Engineer: The target is a bacterial DUF2203 family protein.

Target sequence: MTPRHFTLEEANAMLPWLAETFSALMPIREELVQEQERLLVMMRGGRGNGSSSHGMEITELQRKVDRLTEDLQRVAREISQRGIIVRDIGRWLVDFPSMREGREVYLCWVRGELEIGFWHETDTGFGNRQPI

Starting binder sequence: MSKEKEKKLKKILKMIEKLKKLVEDAKKKGDPASEKKVKKFAKKLIKKMKELFKKNPDDEEVRKALIKLLRVTGVAFDGTFEVQELIKELQ

Here is the predicted structure of the unmutated complex.
Amino acid sequence: MTPRHFTLEEANAMLPWLAETFSALMPIREELVQEQERLLVMMRGGRGNGSSSHGMEITELQRKVDRLTEDLQRVAREISQRGIIVRDIGRWLVDFPSMREGREVYLCWVRGELEIGFWHETDTGFGNRQPI
Amino acid sequence: MSKEKEKKLKKILKMIEKLKKLVEDAKKKGDPASEKKVKKFAKKLIKKMKELFKKNPDDEEVRKALIKLLRVTGVAFDGTFEVQELIKELQ
């Protein structure tokens, strides 16, 4: 892990990659949530009629859930390894560590914004973000 | 069993509602302290939920509470808040 600070230009250069990455992850995350719920419903009552077919369905669904989870974790690790902090998973909000007037701050970006237009102190967040 | 289960389930449902409020607050503030509070509370709640489910794996109300918890926590993206780990512990 290499702690790093982004300039505004460096962070903006990452946005196309982030936007594409988040767009690819959104349906995977939605599918994972659905399949997790389906797995829990399928597990309810132990089993339907006690058949081995039911147990195979649970095992196959668990494998699908595992694969989807691994995909999300891999991408989360790739983002984190670049020094980018994912803050709000529901809105695809990230912070880029940066330096402003000699101190560390976060450059703040939400998926859908064309460029980074805000920053905030490291102990505050989206609700207190300031214009660049 | 039924009385003990119902007492623990009631507590867990209250904690799920509190977690929902903490998540909403963290979304509004977006700051590290609010996120840390959510993660800490969720971890504690997940532990209690796992214990209740292990003792009552076929109880419908316990399972409904687990699904509700997953919906509240399913917005977690990074690996430090592990929805998969919760599900694996429940198998």

Analyst: Every structure and binding outcome here is predicted, not measured.

Engineer: How should the binder fare with aspartate in place of Pro32 and tyrosine in place of Arg71?

Analyst: Binding is likely much impaired relative to the starting design, which remains our template. Pro32 grazes the target's loop around Asp123, and Arg71 forms a salt bridge with the target's Glu37. The variant has no reliable pose, but losing that bridge or bringing two aspartates together could be costly.

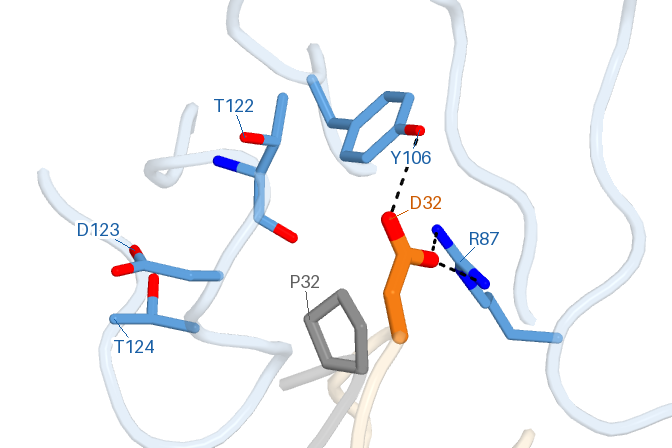
Aspartate in place of Pro32 near the target's Arg87, Asp123 and Thr124, with the old side chain gray, the new one orange and target residues blue. Dashes in these pictures mark polar contacts in a single prediction; a bond that most other predictions lack is treated as absent in the text.

Engineer: With isoleucine in place of Arg63 and leucine in place of Gln91, would binding suffer?

Analyst: No, it is predicted to hold steady, and the template stays. Arg63's hydrogen bonds to the target's backbone give way to isoleucine packing against the target's Leu40 and Arg44. Position 91 trades the target's Met43 and Gln62 for Leu39. Nonpolar contact may offset the lost hydrogen bonds.

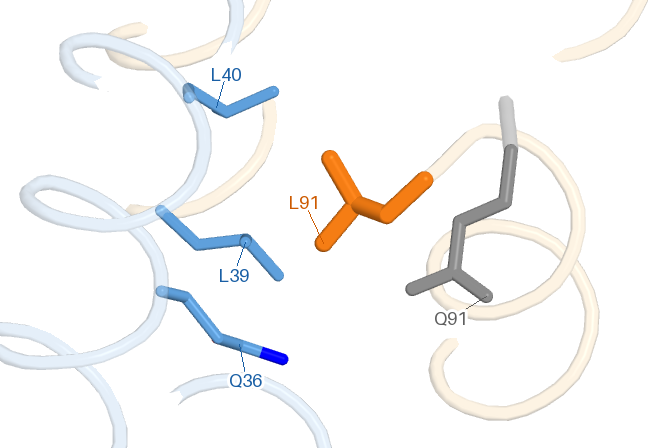
Leucine in place of Gln91, with the target's Gln36, Leu39 and Leu40.

Engineer: Do glutamate in place of Gly30 and tyrosine in place of Gln91 reduce affinity?

Analyst: Yes, predicted affinity falls, so neither is kept. Gly30 lies close to the target's Thr124 to Phe126, and Gln91 hydrogen-bonds to the target's Gln62. Larger side chains may crowd either site, though the variant's placement is too uncertain to tell.

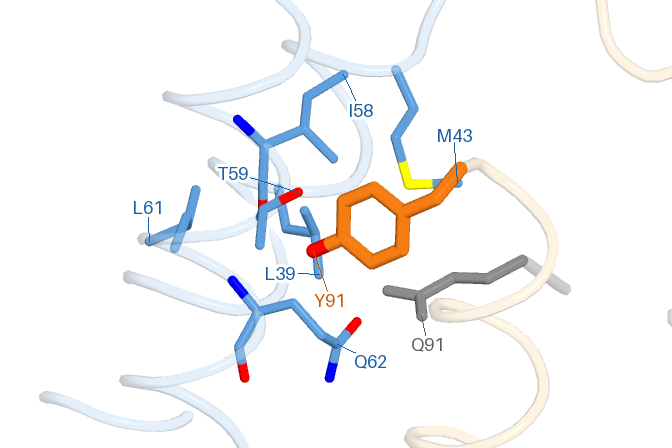
Tyrosine in place of Gln91, overlaid on the earlier pose near the target's Met43 and Gln62.

Engineer: What is expected from glutamate in place of Lys64 and asparagine in place of Gly79?

Analyst: Binding likely improves, and this becomes the template. Neither old residue holds a steady contact. Glu64 now pairs with the target's Arg44, as the binder's Glu60 lets go of it, while Asn79 rests against the target's Leu32. Turning a positive charge negative beside an arginine makes sense, but either replacement could be responsible.

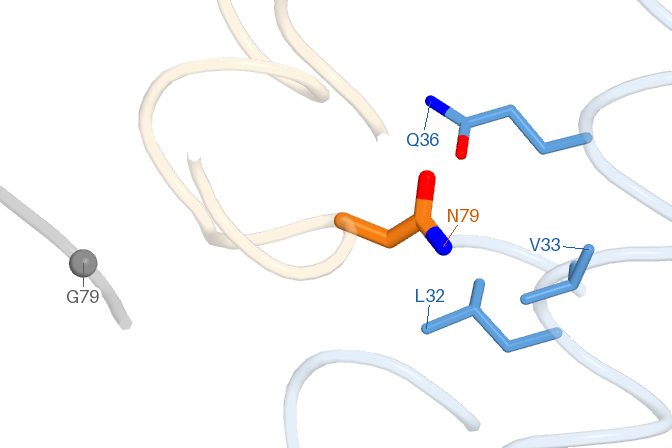
Asparagine in place of Gly79, with the target's Leu32, Val33 and Gln36.

Engineer: Would proline in place of Ala33, glutamine in place of Glu35 and isoleucine in place of Gly74 hurt binding?

Analyst: No, predicted binding improves greatly, and all three enter the template. Ile74 reaches the target's Gln36, where glycine offered no side chain. Pro33 only brushes the target's Asp123, and Gln35 gives up the salt bridge to Arg87. The binder's Ile67 and Phe81 also gain contacts, so fuller packing against the target's helices may explain the group's effect.

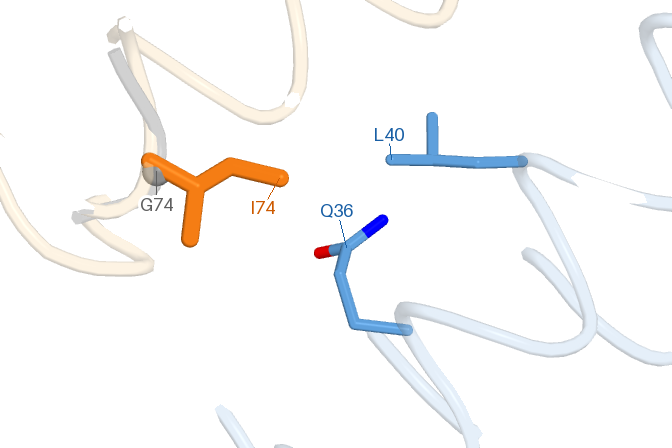
Isoleucine in place of Gly74, with the target's Gln36 and Leu40.

Engineer: Does affinity drop with serine in place of Asp31, aspartate in place of Arg63 and arginine in place of Lys88?

Analyst: Yes, sharply in the model, so the template stands. Ser31 still touches the target's Thr124, and Arg88 preserves the salt bridge to Asp66 but leaves Gln62. Asp63 swaps a hydrogen bond to the target's Met43 backbone for a bridge to Arg47. That bridge may not repay the packing lost, including the binder's Ile67 against the target's Leu40.

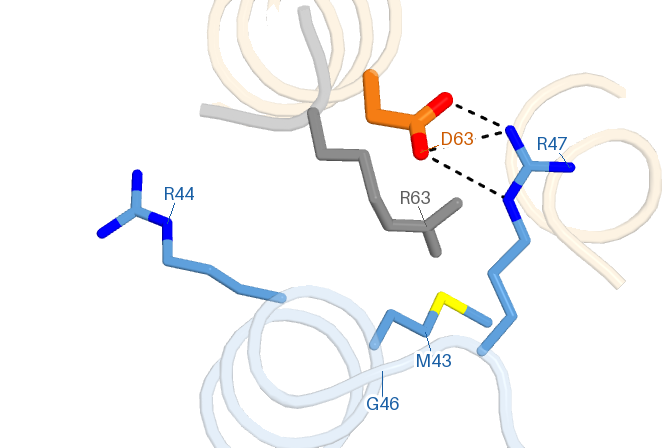
Aspartate in place of Arg63, with the target's Met43, Arg44 and Arg47.

Engineer: Give me the outlook for serine in place of Asp31 with valine in place of Phe81.

Analyst: Binding is likely far weaker than the template's. Ser31 again keeps its contact, but Phe81's ring spans the target's Thr69, Glu70 and Gln73, and the smaller valine holds none of them. That is a plausible cause, although serine appears in both this setback and the previous one.

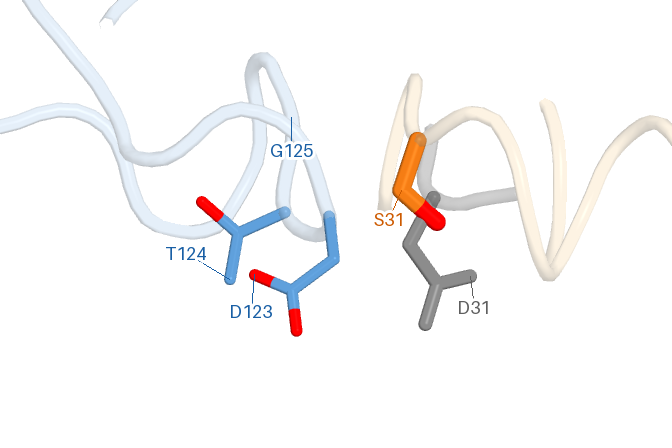
Serine in place of Asp31, with the target's Asp123, Thr124 and Gly125.

Engineer: If we had glycine in place of Pro32, phenylalanine in place of Ile67 and leucine in place of Gln91, would binding suffer?

Analyst: Yes, severely, by prediction. Gly32 loses proline's packing on the target's Asp123 and Thr124. Phe67 meets the same target residues as isoleucine, Leu40, Met43 and Arg44, while Leu91 cannot make glutamine's hydrogen bond to Gln62. Leucine was tolerated in an earlier pairing, so that loss need not be the cause.

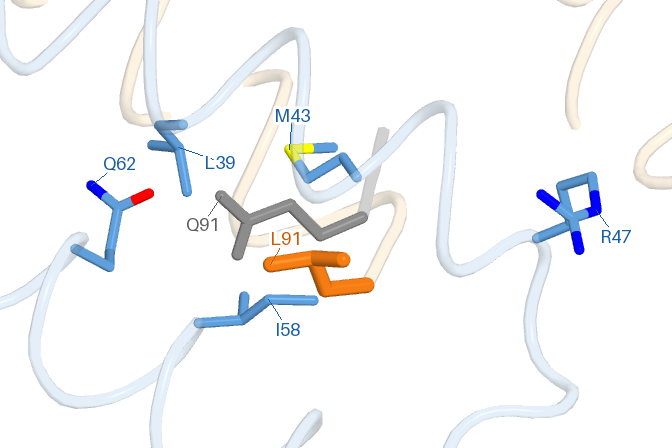
Leucine in place of Gln91, with the target's Met43, Arg47, Ile58 and Gln62.

Engineer: Do alanine in place of Gly30 and asparagine in place of Phe77 lower affinity?

Analyst: Yes, computed affinity drops steeply. Ala30 grazes more of the target than glycine, and Asn77 touches the target's Ile89, whereas Phe77 has no steady partner. However, the binder's Pro32 and Arg63 lose contacts. The added methyl may nudge the loop, or Phe77 may support the binder's own fold.

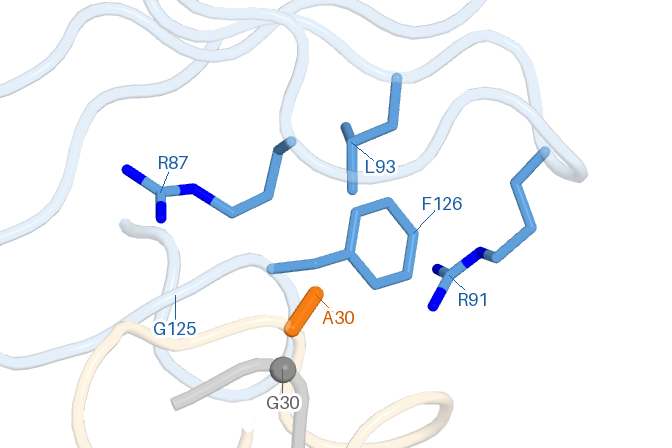
Alanine in place of Gly30, with the target's Arg87, Gly125 and Phe126.

Engineer: What is the forecast for lysine in place of Glu64, methionine in place of Ile74 and arginine in place of Phe81?

Analyst: Binding is likely much poorer, with no dependable pose. Lysine would put a positive charge where Glu64 pairs with the target's Arg44. The other replacements alter packing against the target's Gln36 and around Glu70, so the blame cannot be divided.

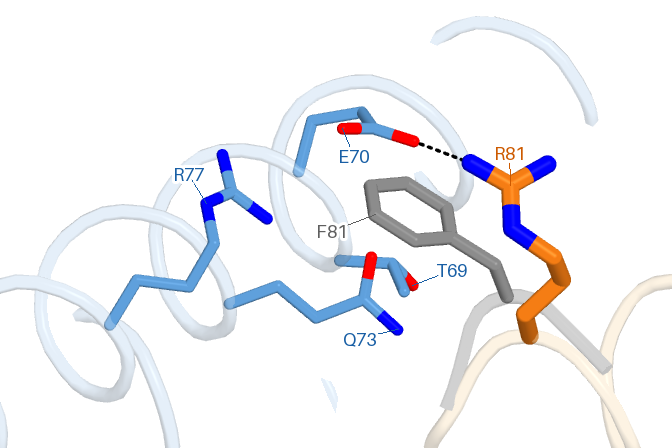
Arginine in place of Phe81, with the target's Thr69, Glu70, Gln73 and Arg77.

Engineer: Would binding suffer with asparagine in place of Phe77 and leucine in place of Gln91?

Analyst: Yes, a large loss is expected. Leu91 retains the target's Met43 but drops Ile58 and the hydrogen bonds to Arg47 and Gln62. Neither residue at 77 holds the target, so any effect there is presumably indirect.

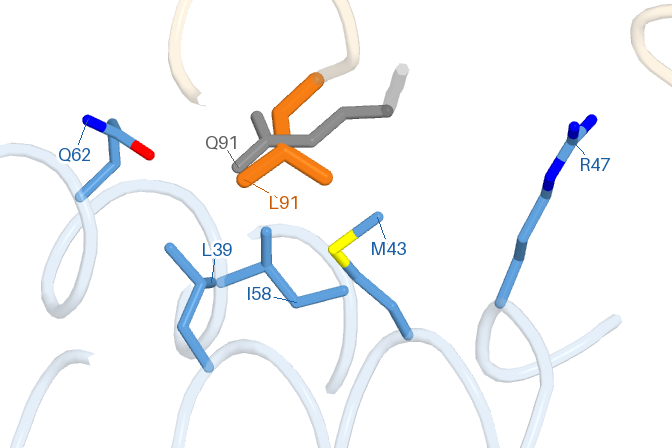
Leucine in place of Gln91, with the target's Met43, Arg47, Ile58 and Gln62.

Engineer: Is affinity reduced by aspartate in place of Arg63 together with asparagine in place of Phe77?

Analyst: Yes, the predicted decrease is large. Asp63 again bridges to the target's Arg47, while the binder's Ile67 again loses the target's Leu40. Asn77 has no lasting contact. Every variant carrying it fares badly, hinting at a structural role for phenylalanine, though it is never changed alone.

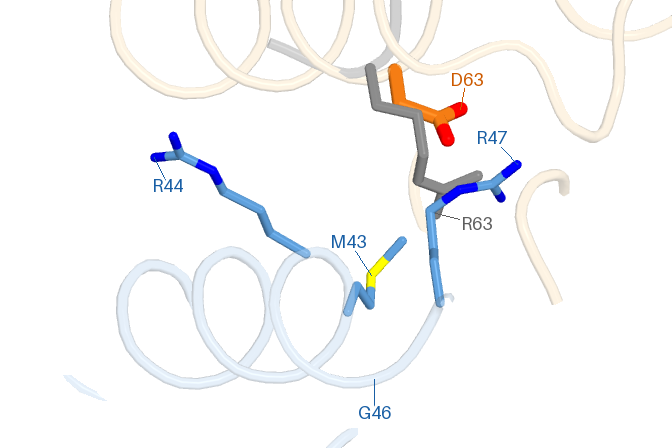
Aspartate in place of Arg63, with the target's Met43, Gly46 and Arg47.

Engineer: How do alanine in place of Gly30, glycine in place of Pro32 and serine in place of Val75 compare with the template?

Analyst: Binding is likely impaired. Ala30 only skims the target, Gly32 loses proline's packing, and position 75 stays out of contact. The binder's Lys27 and Lys29 lose their links to the target's Asp88 and Gly127, suggesting that this loop's shape positions its neighbors.

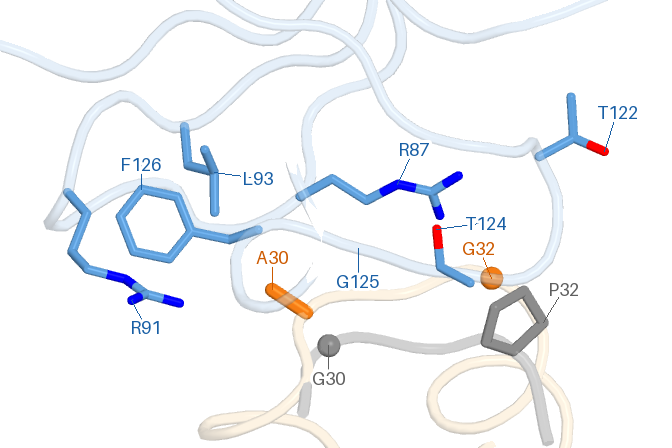
Alanine in place of Gly30 and glycine in place of Pro32, with the target's Arg87, Thr124 and Phe126.

Engineer: Would asparagine in place of each of Asp31, Arg71 and Ile74 weaken binding?

Analyst: Yes, markedly in the prediction, which settles on no convincing pose. The original residues contact the target's Thr124, Glu37 and Gln36, respectively. Neutral, polar asparagine supplies neither arginine's charge nor isoleucine's nonpolar surface, and either could matter.

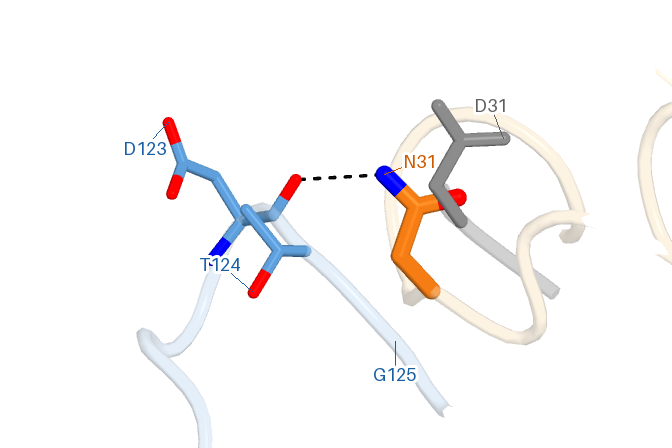
Asparagine in place of Asp31, with the target's Asp123, Thr124 and Gly125.

Engineer: Does affinity decline with glutamate in place of Lys27, asparagine in place of Asp31 and leucine in place of Arg71?

Analyst: Yes, modelled affinity falls heavily, and the binder shifts. Glu27 loses lysine's salt bridge to the target's Asp88, and Asn31 leaves Thr124. Leu71 packs against the target's Glu37, Leu40 and Arg44, but cannot pair with Glu37's charge. Those two bridges may help hold the binder in position.

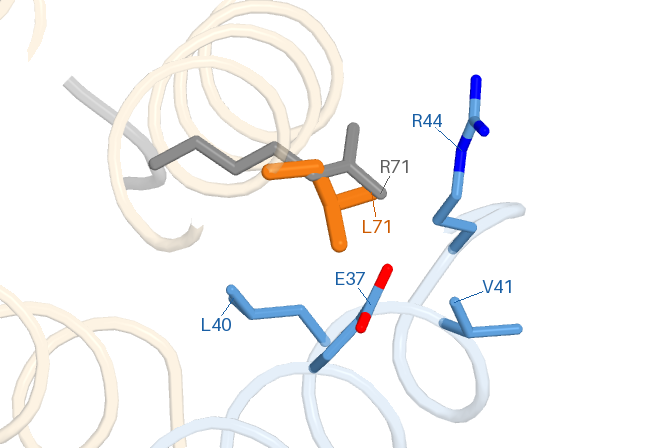
Leucine in place of Arg71, with the target's Glu37, Leu40 and Arg44.

Engineer: What should come of serine in place of Thr80 and tyrosine in place of Leu90?

Analyst: Binding is likely improved, and both join the template. Before and after, position 80 only brushes the target's Thr69 and Gln73, and position 90 its Met43. The binder's Ile74 gains contact with the target's Leu40, but the replacements' own contacts don't explain the gain.

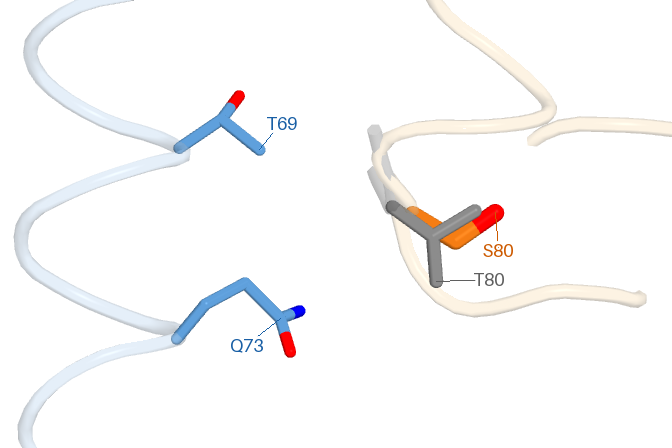
Serine in place of Thr80, with the target's Thr69 and Gln73.

Engineer: With phenylalanine in place of Ile67 and leucine in place of Gln91, would binding suffer?

Analyst: Yes, it is predicted to be far weaker. Phe67 loses isoleucine's contact with the target's Met43, and Leu91 touches Gln62 without hydrogen-bonding to it. The binder's Arg63 also loses its bond to the target's Met43 backbone. The bulky ring may fit poorly, but its effect cannot be separated from leucine's.

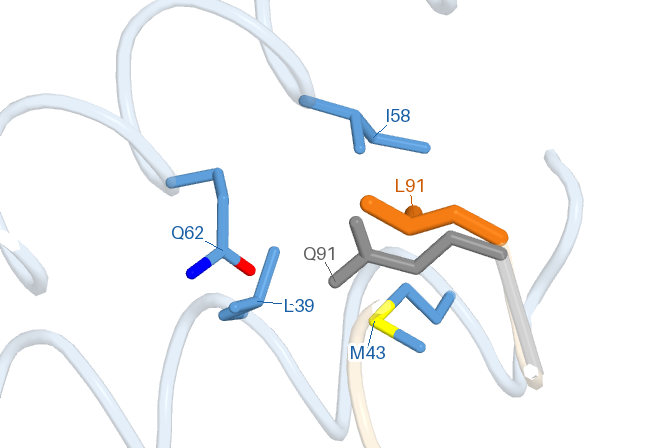
Leucine in place of Gln91, with the target's Met43, Ile58 and Gln62.

Engineer: Which design comes out best overall?

Analyst: The current template, carrying Pro33, Gln35, Glu64, Ile74, Asn79, Ser80 and Tyr90. It has a confidently modelled interface and is predicted to bind far better than the start.

Final binder sequence: MSKEKEKKLKKILKMIEKLKKLVEDAKKKGDPPSQKKVKKFAKKLIKKMKELFKKNPDDEEVREALIKLLRVTIVAFDNSFEVQELIKEYQ

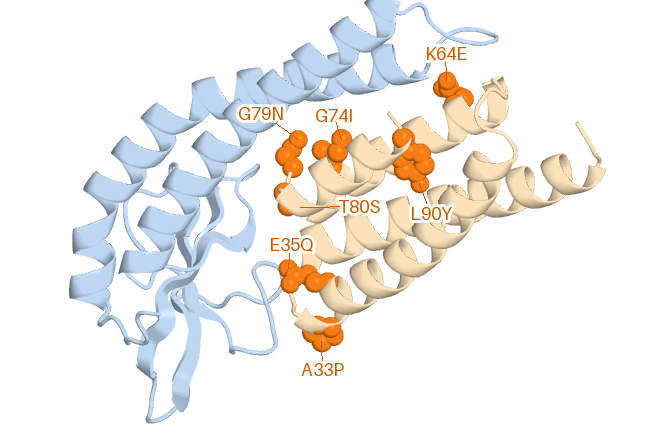
The whole final complex, with the target pale blue, the binder pale orange and side chains that differ from the start as orange spheres.

Engineer: So what does this target want from a binder?

Analyst: The predictions favor aliphatic side chains at binder positions 67, 70 and 74 over the target's Leu40, with Ile67 and Ile87 covering its Met43, and an aromatic ring at 81 against its Thr69 to Gln73. Around these, they favor complementary charges: the binder's Lys27, Glu64, Arg71 and Lys88 pair with the target's Asp88, Arg44, Glu37 and Asp66, respectively. The binder's Asn79, Gln84 and Gln91 add hydrogen bonds to the target's Gln36 and Gln62.

They also favor keeping the binder's Gly30, Asp31 and Pro32, beside the backbone hydrogen bonds to the target's Phe126 and Gly127. They argue against aspartate at 63, phenylalanine at 67, asparagine at 77, a small residue at 81 and losing the charge at 71. Since replacements always come in groups, these preferences remain inferences.